The binder covers a patch of short helices and loops, rich in arginine and lysine, on an RNA-binding protein from Alphaproteobacteria. All structures and binding outcomes described here come from computation, and none from measurement.

Target sequence: MRLDNWLTRARFCKTRQQAHKIITGPGFRLNGRKIDKVHARVAEGDVLVMFHLGALAEIHVTTLPLRRGNADEARSCYIRKAV

Starting binder: SREERELDALYEEADAFLAELENMVMEASPAEAASVKGRAATLFSDFLRELRAEAISRGISERAIRRLLDDTRDNYELILWDIEDKIAEYRASQ

Structure prediction before any mutation:
């Protein structure tokens, strides 16, 4: 699944352009690697590092949603761990 | 691999096209949103058909073409959510 779709469906952002800003932003990492392609893919078990809720956090991907659900469904797609 | 480079180029072409649609949607007023949605749908349908033909001509595997098209459709749906929000905003203002 595309990472930008996942970020939007999991409610880290509202738009495709906002997802691209997150992916290319400072401190963003996928499985420990800085990525330079906004069409990068994500899979279950992947670990993202990003600023979330005002702090740097590990986001552990648990589900790849088929659609953007409500806030509870979005929260069920990952496990957040403070860094 | 050569297939990975060709596929990356096609994803980049799709991203460039979707960025243009996204700009068109962002620039639309709530009053224009329904019309802009219709135009975006026509442009996207034509683009997807051309993208498939291009991928075939580059010798991309059938599985990778299917993934490319599915990923592109899913990405387009994010843009549809934006235009739907504008349509709803316009209706609320009536």

Helix 1 of the binder runs past target Lys37, His39, Arg2, Arg16 and Gln17, while helix 3 crosses Arg41, Arg2, Asn5, Thr8, Arg9 and Arg68. Each design makes one or two swaps in the template, the best binder so far, and is compared with it.

## Design 1: L78V

L78V is expected to hurt binding. In helix 3, Leu78 rests against target Asn5 and Thr8; the shorter valine keeps Thr8 but trades Asn5 for Arg16. Binder Asp74 and Asn75 also lose their hydrogen bonds to Asn5, which may explain the cost.

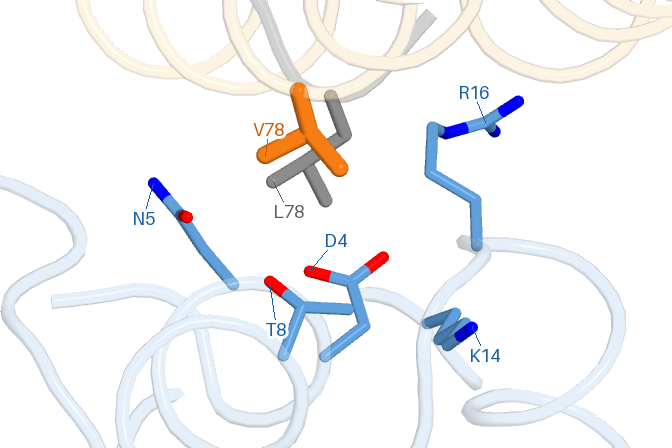
L78V near target Asn5, Thr8 and Arg16, with the old side chain gray, the new one orange and target residues blue. Dashes in these pictures mark polar contacts in a single prediction; only those that persist from model to model count as bonds in the text.

## Design 2: M26K and L78E

With M26K and L78E, predicted affinity falls sharply, and no reliable complex emerges. Lysine replaces a helix 1 methionine that grazes target Gln17, adding positive charge near a basic surface. Glutamate puts a charge where leucine covers target Asn5 and Thr8. Either could be responsible.

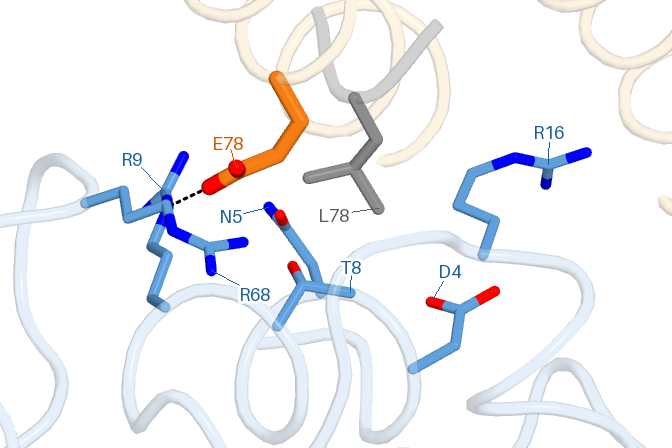
L78E among target Asn5, Thr8, Arg9 and Arg16.

## Design 3: E22D and D71E

E22D with D71E gives a far poorer predicted binder, whose placement is uncertain. In the template, Glu22 forms a salt bridge with target Arg16, and Asp71 with Arg41. Both swaps preserve charge, so reach may matter at one or both sites.

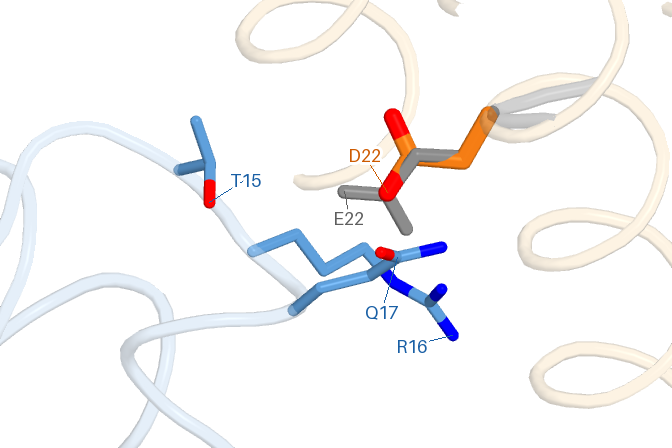
E22D laid onto the earlier design's pose, beside target Thr15, Arg16 and Gln17.

## Design 4: D8H and L18G

D8H and L18G are predicted to weaken binding greatly, leaving no dependable pose. Histidine cannot replace the salt bridge from Asp8 to target Lys37. Glycine removes the side chain that meets target Arg16 and may also loosen helix 1.

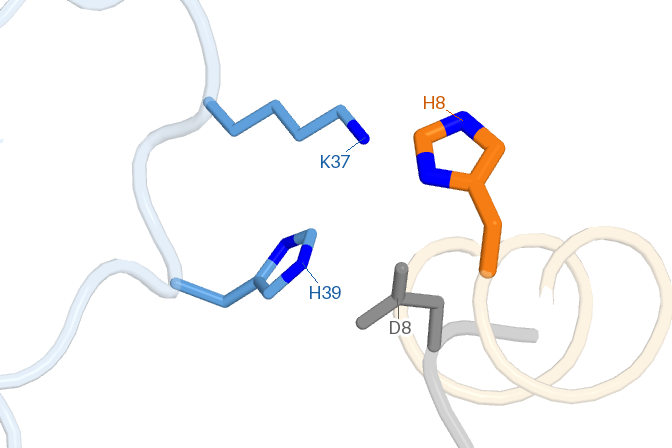
D8H beside target Lys37 and His39.

## Design 5: E22K

E22K alone reduces predicted binding severely, and the binder cannot be placed with confidence. Glu22 pairs with target Arg16 and hydrogen-bonds to the backbone of Gln17. Lysine cannot accept that bond and probably repels the arginine.

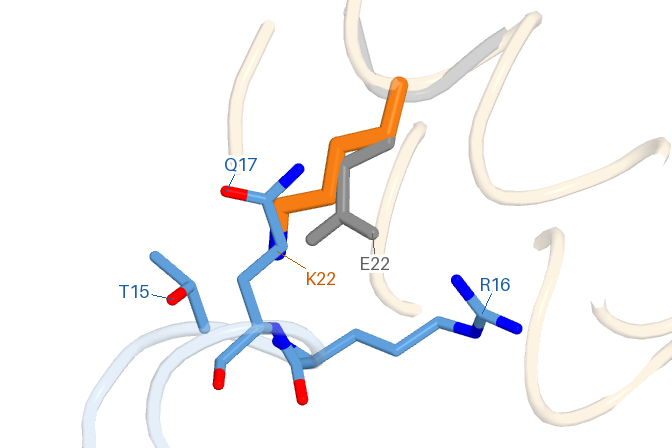
E22K laid onto the earlier design's pose, near target Thr15, Arg16 and Gln17.

## Design 6: E12P and W81E

Predicted binding is reduced by E12P with W81E. Trp81 lies across target Thr8, Arg9 and Arg68; glutamate instead forms a salt bridge with Arg9, touches target Arg67 and bonds to the Arg68 backbone. Glu12 only brushes target His39, but proline may distort helix 1 enough to outweigh the new contacts.

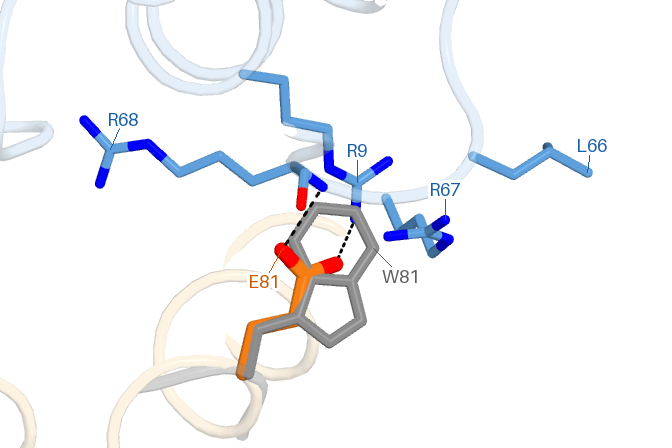
W81E near target Arg9, Arg67 and Arg68, with the old binder laid onto the new pose.

## Design 7: N75S and D82N

N75S and D82N together are expected to help. Asn75 hydrogen-bonds to target Asp4, Asn5 and Arg16; the smaller serine keeps the Asn5 bond and sits against Arg16. Asp82 scarcely reaches target Thr15, whereas asparagine, which can donate a hydrogen bond, engages the Lys14 backbone. Binder Glu22 exchanges its salt bridge for further hydrogen bonds to target Arg16 and Gln17. Neither swap can be credited alone, and both enter the template.

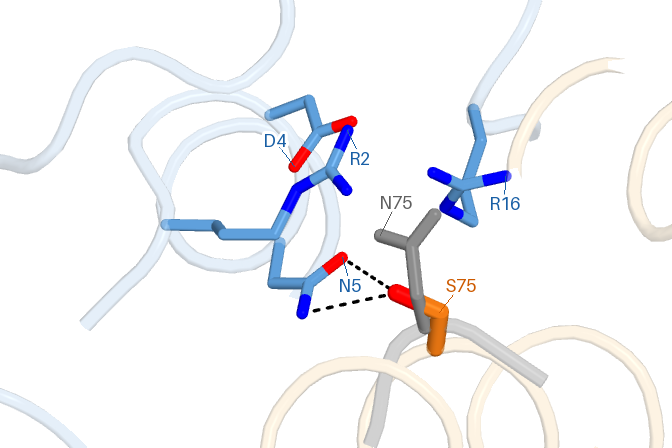
N75S among target Arg2, Asp4, Asn5 and Arg16.

## Design 8: A19L and D71L

A19L plus D71L makes a much poorer predicted binder, without a credible pose. Leucine cannot form the salt bridge between Asp71 and target Arg41. At position 19, where alanine just reaches target Gln17, it may crowd the interface.

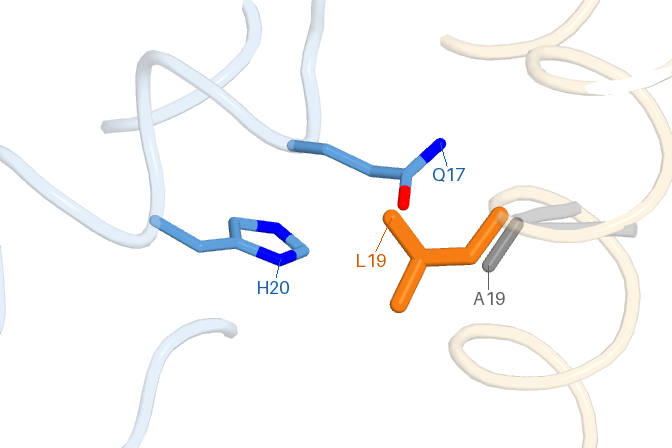
A19L laid onto the earlier design's pose, near target Gln17 and His20.

## Design 9: D15N and L78Y

Predicted affinity falls steeply with D15N and L78Y, and the docking becomes unreliable. Asparagine lacks the charge with which Asp15 bridges target Arg2 and Arg16. Tyrosine may be too large for the space Leu78 fills against target Asn5, Thr8 and Arg9.

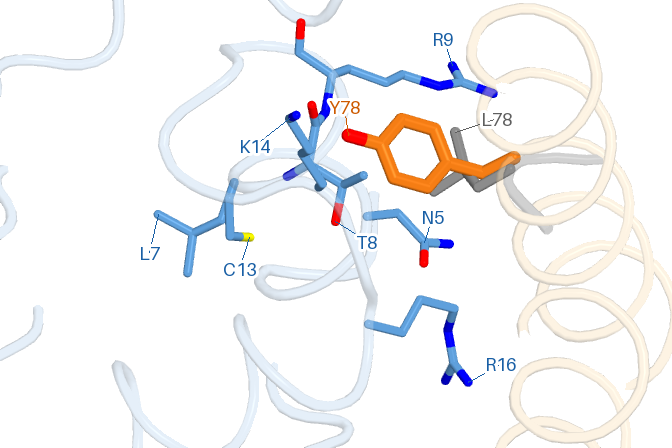
L78Y laid onto the earlier design's pose, among target Asn5, Thr8, Arg9 and Arg16.

## Design 10: A19Y and L78A

A19Y with L78A is predicted to weaken binding. Tyr19 gains contact and a backbone hydrogen bond with target Gln17. Ala78, however, meets only target Arg16, giving up Asn5, Thr8 and Arg9. That lost packing is a plausible cause, though the swaps are not separated.

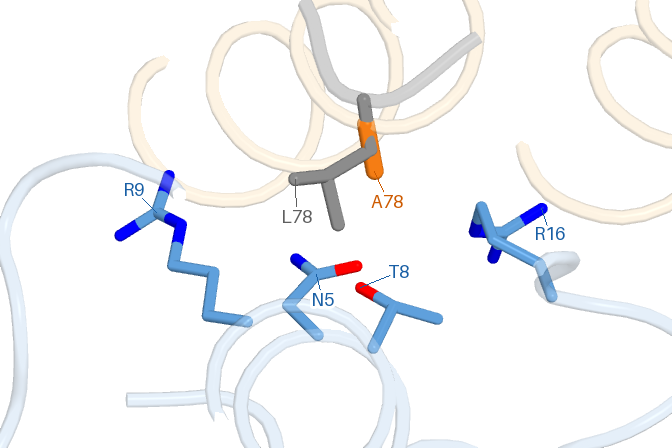
L78A near target Asn5, Thr8, Arg9 and Arg16.

## Design 11: D71W and S75T

D71W and S75T are expected to hurt badly, and no trustworthy complex is obtained. Tryptophan replaces the partner of target Arg41 with a bulky neutral ring. Threonine retains the hydroxyl of Ser75 but adds a methyl group near target Asn5 and Arg16, where room may be limited.

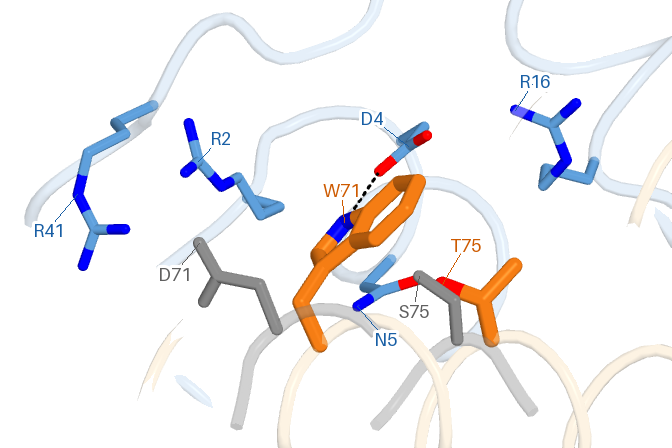
D71W and S75T near target Arg2, Asn5, Arg16 and Arg41.

## Design 12: L78V

On the present template, L78V improves predicted binding and is carried forward. Valine keeps the leucine's contacts with target Asn5, Thr8 and Arg9 and adds Arg16, although binder Leu18 draws away from that arginine. The same swap was expected to hurt in design 1, so its effect depends on N75S, D82N or both. Perhaps the smaller Ser75 lets helix 3 settle in a way that suits valine.

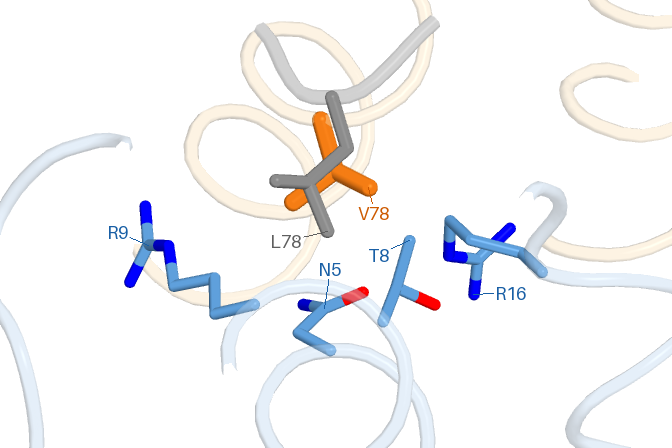
L78V among target Asn5, Thr8, Arg9 and Arg16.

## Design 13: M26E and S45A

Predicted binding is greatly reduced by M26E and S45A. Met26 now leans on target Thr15, a contact glutamate does not keep. Binder Glu22 regains its salt bridge to target Arg16 but loses Thr15 and the Gln17 backbone, and Ser75 loses a hydrogen bond to Arg16. Position 45, in helix 2, makes no lasting target contact either way, which points tentatively to the methionine.

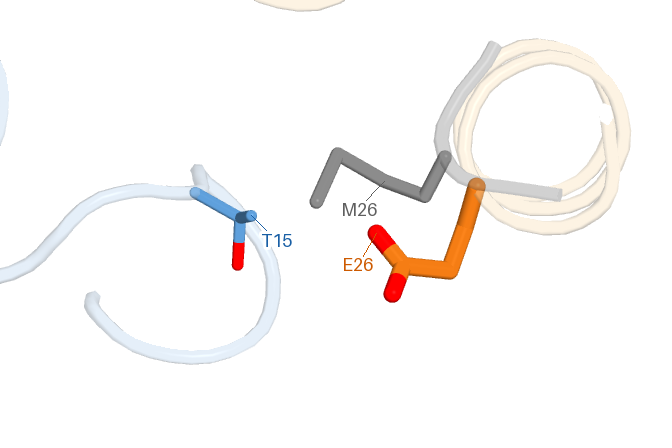
M26E beside target Thr15.

## Design 14: L18N and A19P

L18N and A19P lower predicted affinity drastically, leaving the pose unresolved. Leu18 makes only slight contact with target Arg16, but Ala19 now lies against Gln17 with a backbone hydrogen bond. Proline probably disrupts helix 1 here, and asparagine is also a weak helix former.

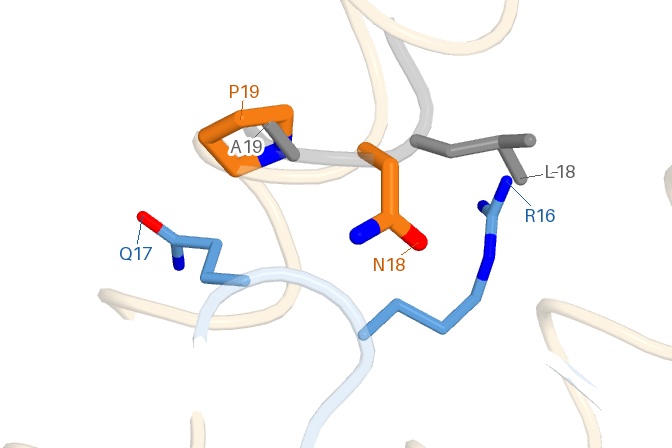
L18N and A19P near target Arg16 and Gln17.

## Design 15: A34R

A34R leaves predicted binding essentially unchanged and is not retained. Neither side chain at this helix 2 position engages the target. Binder Asn82 loses its bond to the target Lys14 backbone, at no evident cost.

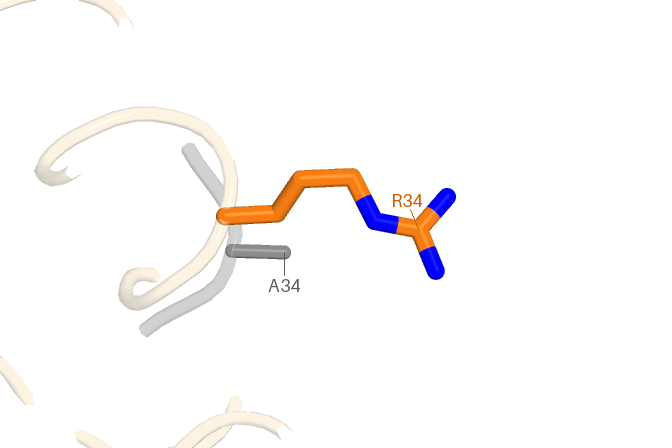
A34R, with no target residue close enough to be drawn.

## Design 16: T72E and W81D

T72E with W81D yields a better predicted binder, and both swaps join the template. Thr72 has no stable partner, whereas glutamate reaches target Arg2 in a salt bridge. Asp81 gives up the tryptophan's contacts with target Thr8 and Arg9 but stays against Arg68 with a backbone hydrogen bond, and binder Asn82 also bonds to Arg68. Acids suit this arginine-rich area, although each swap's share is unknown.

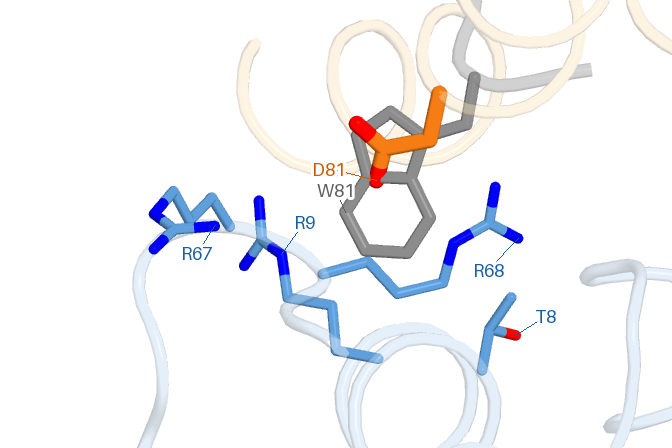
W81D near target Thr8, Arg9, Arg67 and Arg68.

## Design 17: L18Q and V78D

L18Q and V78D are predicted to weaken binding markedly. Glutamine, like leucine, only skims target Arg16. Asp78 gains a salt bridge with target Arg9 but abandons Asn5, Thr8 and Arg16, while binder Ala19, Glu22 and Met26 also lose contacts. The new charge pair apparently cannot repay the lost packing.

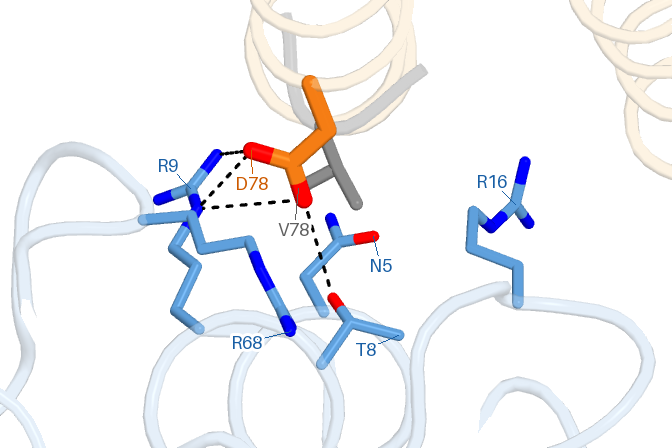
V78D among target Asn5, Thr8, Arg9 and Arg16.

## The resulting binder

Design 16 is the best overall, carrying T72E, N75S, L78V, W81D and D82N. It is a far better predicted binder than the start, with a confidently modelled interface.

Final binder: SREERELDALYEEADAFLAELENMVMEASPAEAASVKGRAATLFSDFLRELRAEAISRGISERAIRRLLDDERDSYEVILDNIEDKIAEYRASQ

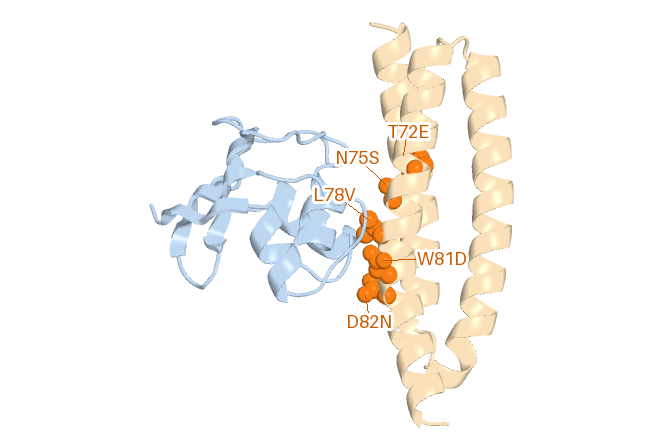
The whole final complex, with the target pale blue, the binder pale orange and side chains that differ from the start as orange spheres.

The predictions favor acids positioned to meet the target's basic residues: Glu4 and Asp8 at Lys37, Asp15 at Arg2 and Arg16, Asp71 at Arg41, Glu72 at Arg2, Asp74 at Arg9 and Asp85 at Arg68. Binder Glu22 supplies hydrogen bonds to target Arg16 and Gln17, while Asp81 and Asn82 engage Arg68.

Between the charges, they favor close packing: small, polar Ser75 against target Asn5 and Arg16, a mid-sized hydrophobic residue at binder position 78 (valine once Ser75 and Asn82 are present), and Met26 against target Thr15.

They disfavor lysine at binder position 22. Less certainly, since the evidence comes from paired swaps, they argue against replacing Asp8, Asp15 or Asp71, putting proline or glycine in helix 1, placing a charge at 26, or using a charged, aromatic or very small side chain at 78. Even on this basic surface, an added acid appears useful only where it spares the packing around it.